The target was a peptidase inhibitor family I36 protein from Streptomyces sp. DSM 40971. Its site was an exposed strand edge with the neighboring strands and loops.

Target sequence: MNVLRNRKAATSALAALALAAAGALAGASPAAAASFENCDYGRVCLYPDSDGNGYPLQLGQCGWTHLTGWENTISSVKTHGNAVTLHDAWGDTVGHVGAWTQTNLSWAENDRAWSAYVHCP

Starting 70-residue minibinder: QRKKREYNLVIVDPDENKYYLINGIYYEDDDTVEITVEQATDKNGKEVKVDEKLLEELKEKFKEFVKKLQ

Here is the predicted structure of the unmutated complex.
């Protein structure tokens, strides 16, 4: 929900709604605007819900971050810069998200991620 | 000189859906730790207040984690 920065823009879209107030435009605003928010430039953001919903954990450090107790709670990822590789408890690669990418994790990736490696140049 | 190990660690409180992103340093010579809590929020982004008691708990968990790795 990027409401604060886009208040005027969202309000302007809602004002335009008066002409297209018809359901689709009124209904179209809500969900899409919130996806993959709150991820600062340069961070790798791990979202608890799919499609970049929920408030992310923002990884700012290169290299390893250990995700104790976070297993099966990561549903989507945004790389606002550097790529990230997810690993399981045995150190095997579970998934890789390239730089500048927004994606959902598969069910298997979600359940098995125990650590993340942020690839800095 | 002083041997130290730096780790980034996520600690989760599953009962409260609270998440802590820790950058920590473990000093091998005197078995002490220093941590920085880089993020303390719930699932919805509400900030979690890190008082002195919680900080000591996070330090203890960080040290436990480091000891299991070594």
């Amino acid at each position: 929900m990027n409401v604060l920065r886009n208040r005027k823009a969202a309000t302007s879209a809602l004002a335009a709604l008066a002409l297209a107030a018809a359901g689709a435009l009124a209904g179209a605003s809500p969900a899409a605007a919130a996806s993959f928010e709150n991820c600062d430039y340069g961070r790798v953001c791990l979202y608890p819900d799919s499609d970049g919903n929920g408030y992310p954990l923002q990884l700012g450090q290169c290299g390893w971050t250990h995700l104790t107790g976070w297993e099966n709670t990561i549903s989507s990822v945004k790389t606002h810069g550097n790529a990230v590789t997810l690993h399981d408890a045995w150190g095997d690669t579970v998934g890789h998200v390239g730089a500048w990418t927004q994606t959902n994790l598969s069910w298997a990736e979600n359940d098995r991620a125990w650590s993340a490696y942020v690839h800095c140049p | 000189q002083r041997k130290k190990r730096e780790y980034n660690l996520v600690i989760v409180d599953p009962d409260e859906n609270k998440y802590y992103l820790i950058n920590g340093i473990y000093y091998e010579d005197d078995d002490t730790v220093e941590i920085t809590v880089e993020q303390a929020t719930d699932k919805n982004g509400k900030e979690v207040k890190v008082d002195e008691k919680l900080l000591e708990e996070l330090k203890e968990k960080f040290k436990e984690f480091v000891k299991k790795l070594q």

The binder's first strand paired with the target's backbone at His66 and Thr68, with binder Val10 against target Leu57, Leu67 and Trp70. All structures and binding outcomes here were predicted, not measured. Each mutant was built on the incumbent, the best design up to that point.

## Mutant 1

Leucine 9 to valine with glycine 45 to phenylalanine seemed strongly unfavorable to predicted binding, and no reliable pose emerged. Leu9, on the pairing strand, had rested on target His66, while loop residue Gly45 had grazed target Tyr55. Valine may have been too short, or phenylalanine may have strained the loop.

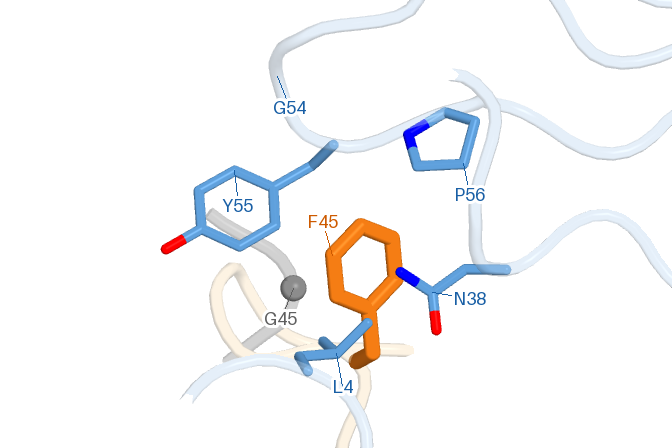
Glycine 45 to phenylalanine near target Gly54, Tyr55 and Pro56, with the old side chain gray, the new orange and target residues blue. The close-ups each come from a single predicted structure, whose polar contacts are dashed; a bond that most other predictions lack is treated as absent in the text.

## Mutant 2

Relative to the incumbent, leucine 58 to arginine with lysine 61 to glutamate made a far better predicted binder. Neither helix position had steadily touched the target. Now Arg58 lay against target Thr68, and Glu61 hydrogen-bonded to target His66 and Trp114, whose ring nitrogens can suit a carboxylate. On the strand, Val12 gained a backbone bond to target Thr68, though it left target Trp70. Both mutations were carried forward.

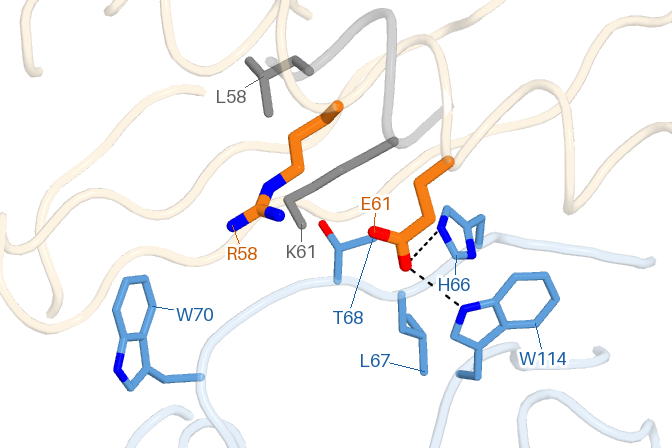
Leucine 58 to arginine and lysine 61 to glutamate beside target His66, Thr68 and Trp114, with the old binder laid onto the new pose.

## Mutant 3

Given tyrosine 7 to lysine and arginine 58 to glutamine, the binder was expected to bind far worse, and it could not be placed confidently. Tyr7, on the first strand, had leaned on target Trp64, and Arg58 on target Thr68. Losing the ring or the arginine's reach could have been responsible.

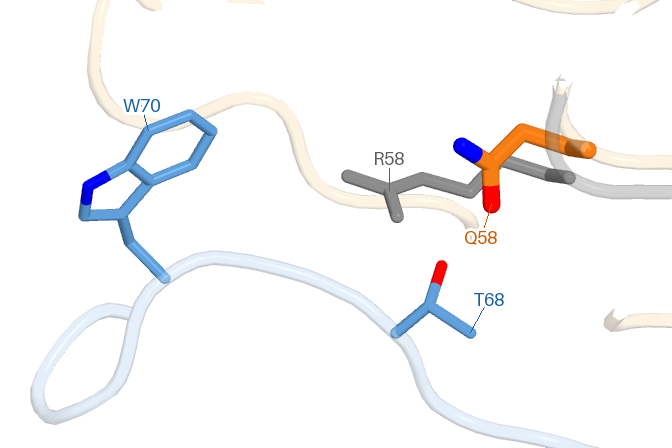
Arginine 58 to glutamine near target Thr68 and Trp70, superposed on the earlier pose.

## Mutant 4

Tyrosine 7 to histidine with valine 12 to alanine rendered the binder much less potent in the prediction, leaving no dependable pose. The original side chains had touched target Trp64 and Thr73, respectively. Both replacements were smaller, but the contacts did not establish a cause.

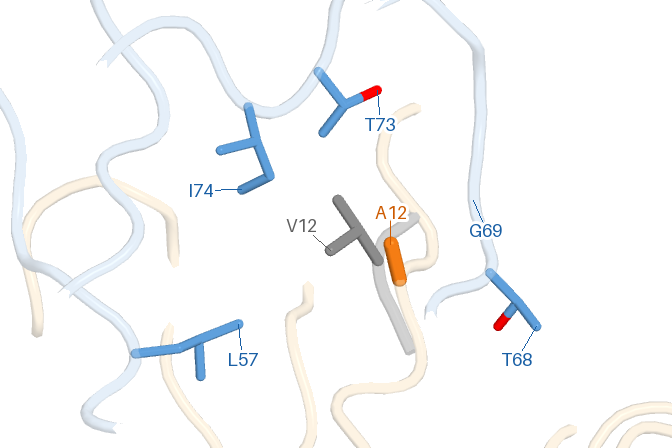
Valine 12 to alanine near target Thr68, Gly69 and Thr73, superposed on the earlier pose.

## Mutant 5

The mutant pairing valine 12 to alanine with isoleucine 22 to alanine showed better computed binding. Ala12 kept the backbone bond to target Thr68 and the contact with target Thr73; position 22, on the second strand, made no steady contact either way. Binder Ile11 now touched target Thr68 and Arg58 hydrogen-bonded to it, while Val10 and Gln39 gave up some contacts. The binder may have settled slightly differently, and this became the incumbent.

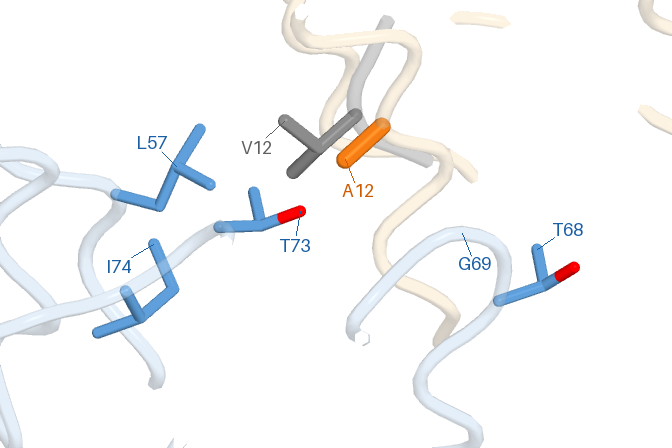
Valine 12 to alanine beside target Thr68, Gly69 and Thr73.

## Mutant 6

With tyrosine 7 to histidine and leucine 55 to valine, the binder was predicted to associate more readily than the incumbent. His7 only brushed target Trp64, and helix position 55 remained out of steady contact, so the contacts did not explain the gain. Both mutations were kept. The incumbent now held both mutations of mutant 4, suggesting that their effect depended on the surrounding sequence.

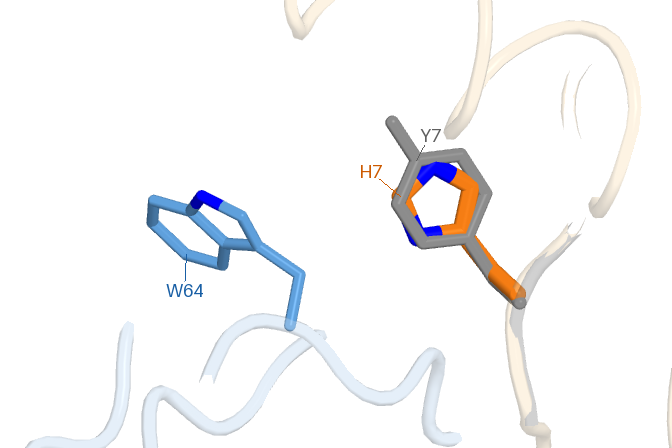
Tyrosine 7 to histidine beside target Trp64.

## Mutant 7

Valine 10 to threonine with glutamate 61 to leucine appeared very unfavorable to modelled binding, with no credible pose. Threonine would put a hydroxyl among the target's hydrophobic Leu57, Leu67 and Trp70. Leucine could not make Glu61's hydrogen bonds to target His66, Thr68 and Trp114. Either mismatch might have sufficed.

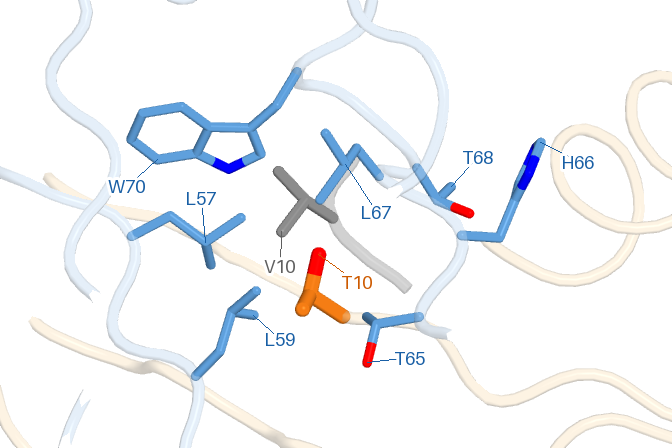
Valine 10 to threonine among target Leu57, Leu67 and Trp70.

## Mutant 8

Against the incumbent, histidine 7 to glycine with leucine 9 to tyrosine gave a far poorer predicted binder, whose position was uncertain. His7 had little contact with target Trp64 to lose, but glycine could have loosened the pairing strand. Tyrosine may also have fitted poorly where Leu9 met target His66.

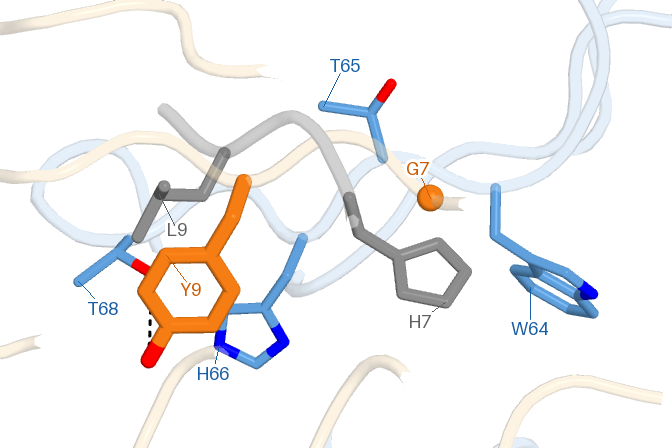
Histidine 7 to glycine and leucine 9 to tyrosine near target Trp64 and His66.

## Mutant 9

With alanine 12 to valine and arginine 58 to leucine, the binder was expected to bind much worse, and no trustworthy pose was found. Ala12 had touched target Trp70 and Thr73, but earlier incumbents had accommodated valine there. The likelier cost was that leucine could not replace Arg58's hydrogen bonds to the side chain and backbone of target Thr68.

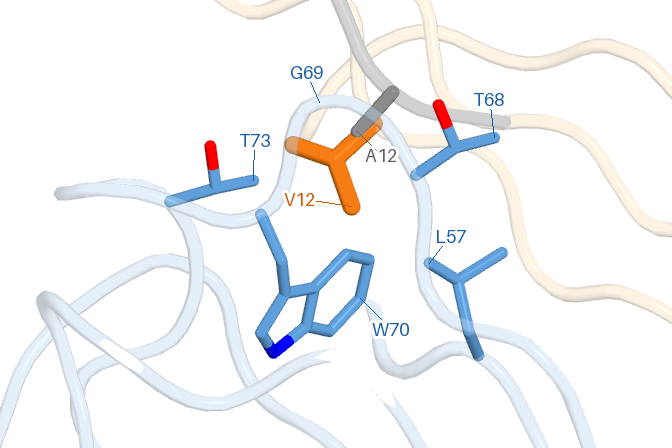
Alanine 12 to valine near target Thr68, Trp70 and Thr73, superposed on the earlier pose.

## Mutant 10

Glutamate 64 to leucine with leucine 69 to tryptophan left the binder less potent in the model. Helix position 64 only skimmed target Trp114 with either side chain. Near the helix end, Trp69 kept leucine's contact with target Trp64 and also reached target Gly91 and Trp114. Broader contact did not bring improvement, and the reason was unclear.

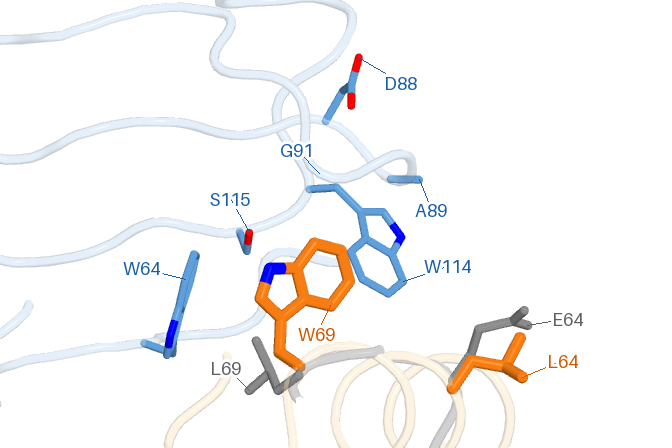
Glutamate 64 to leucine and leucine 69 to tryptophan near target Trp64, Gly91 and Trp114.

## Mutant 11

The mutant carrying asparagine 8 to glutamine and phenylalanine 62 to serine showed far poorer predicted binding. Gln8 kept the backbone pairing with target His66 but traded a hydrogen bond to target Gln61 for one to target Thr65. On the helix, Ser62 scarcely reached target His66, where phenylalanine had packed. Binder Glu61 also lost its bond to target Thr68 and its packing on target Trp114, so the helix may have been less well seated.

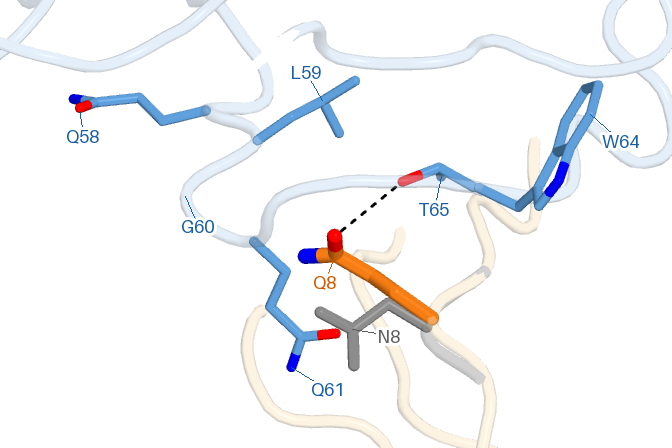
Asparagine 8 to glutamine beside target Leu59, Gln61 and Thr65.

## Mutant 12

Given lysine 4 to serine and alanine 12 to valine, the binder was predicted to associate about as readily as the incumbent, which stayed. Position 4, early in the first strand, made no steady contact. Val12 preserved the contacts with target Thr68 and Thr73, though both it and Val10 lost touch with target Trp70. Valine thus seemed tolerable, pointing further to the arginine's loss in mutant 9.

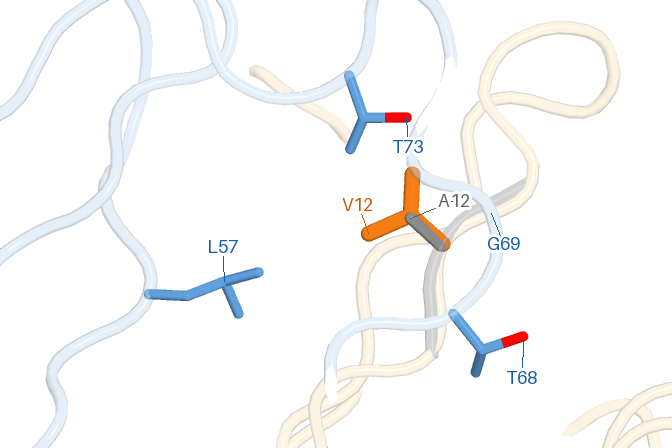
Alanine 12 to valine beside target Thr68 and Thr73, with the old binder laid onto the new pose.

## Mutant 13

Leucine 9 to asparagine with lysine 68 to glycine seemed highly unfavorable to computed binding, and the pose became unreliable. Asparagine offered less nonpolar surface to target His66. Binder Lys68 had lain on target Trp114 and hydrogen-bonded to the backbone of target Ala89; glycine could do neither and tends to weaken helices.

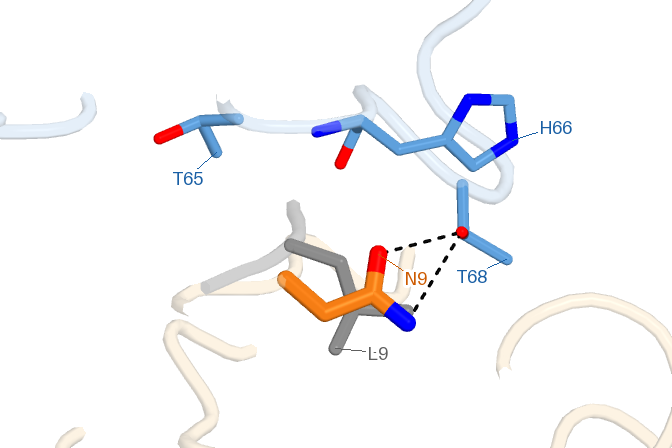
Leucine 9 to asparagine near target Thr65, His66 and Thr68.

## Mutant 14

Compared with the incumbent, isoleucine 11 to threonine with arginine 58 to glutamate made a much poorer predicted binder, with no convincing pose. Both original residues had packed against target Thr68. Threonine was smaller and more polar, while glutamate could not donate a hydrogen bond to a backbone carbonyl as arginine presumably had.

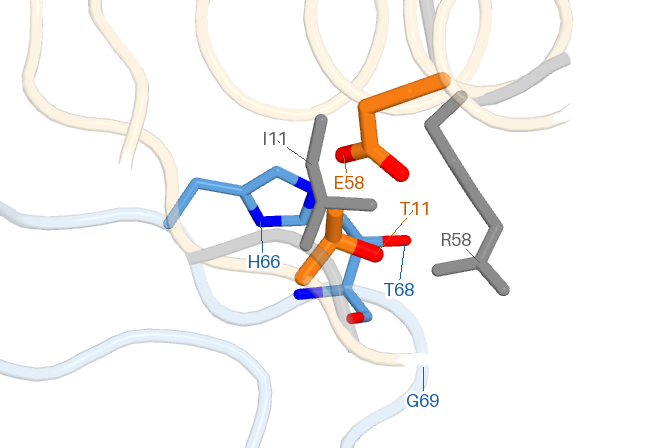
Isoleucine 11 to threonine and arginine 58 to glutamate near target His66 and Thr68, superposed on the earlier pose.

## Mutant 15

With alanine 12 to proline and leucine 69 to phenylalanine, the binder was expected to bind far worse, and its placement was unresolved. Proline lacks an amide hydrogen and distorts strands, so it plausibly broke the pairing with target Thr68. Phenylalanine's effect where Leu69 had met target Trp64 could not be separated.

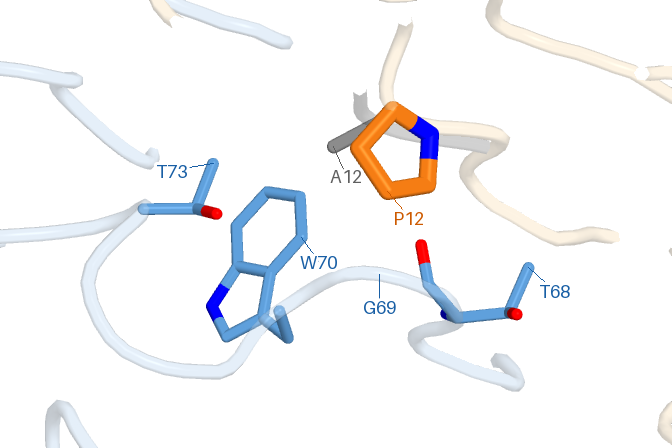
Alanine 12 to proline near target Thr68, Trp70 and Thr73, superposed on the earlier pose.

## Mutant 16

Leucine 21 to phenylalanine with glutamate 61 to glutamine rendered the binder less potent in the prediction. On the second strand, Phe21 met target Leu59 instead of Leu57, and binder Val10 lost contact with target Trp70. Gln61 still bonded to target His66 and Thr68, but not Trp114. Disturbed hydrophobic packing, the missing bond or both may have been the cause.

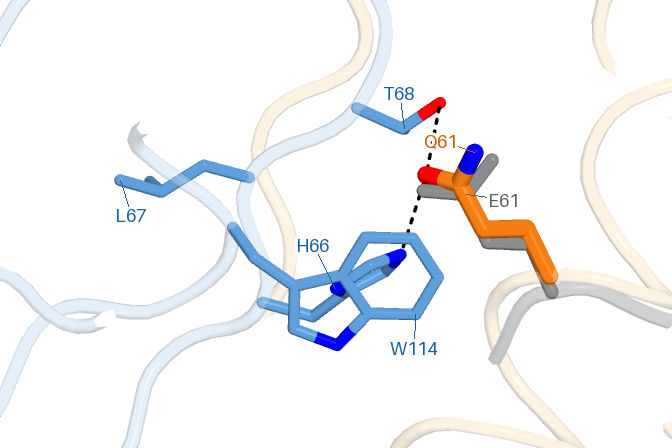
Glutamate 61 to glutamine beside target His66, Thr68 and Trp114.

## The final design

Mutant 6 was the overall best, predicted to bind far better than the start and with a confidently modelled interface. It carried His7, Ala12, Ala22, Val55, Arg58 and Glu61.

Final sequence: QRKKREHNLVIADPDENKYYLANGIYYEDDDTVEITVEQATDKNGKEVKVDEKLVEERKEEFKEFVKKLQ

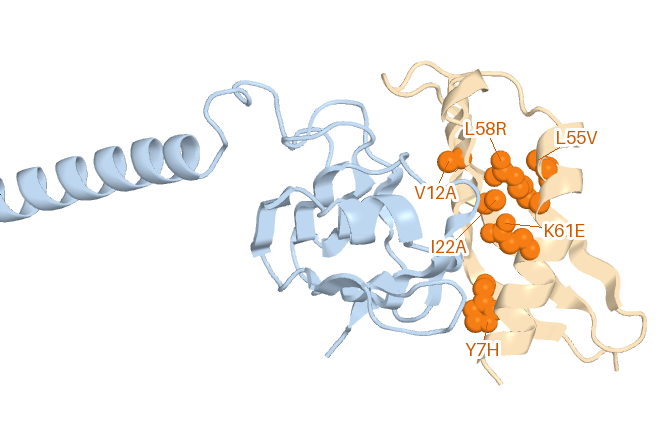
The whole final complex, with the target pale blue, the binder pale orange and side chains that differ from the start as orange spheres.

## What the target wanted

The predictions favored a regular strand, with binder positions 8, 10 and 12 paired to the target backbone at His66 and Thr68. Its side chains were hydrophobic in the middle: Leu9 on target His66, Ile11 on target Thr68, and Val10 against target Leu57, Leu67 and Trp70. Position 12 accepted alanine or valine.

On the helix, they favored a long hydrogen-bond donor, Arg58, at target Thr68 and an acceptor, Glu61, at target His66, Thr68 and Trp114. Binder Phe62, Phe65, Lys68 and Leu69 covered the ring-rich patch of target Trp64, His66 and Trp114.

Mutants fared worse when they replaced Leu9, Arg58 or Glu61, made positions 10 or 11 polar, put glycine or proline into the contacting strand or helix, shrank Phe62, or placed aromatics at 21 or 69. Because every mutant carried two mutations, each of these cautions remained an inference.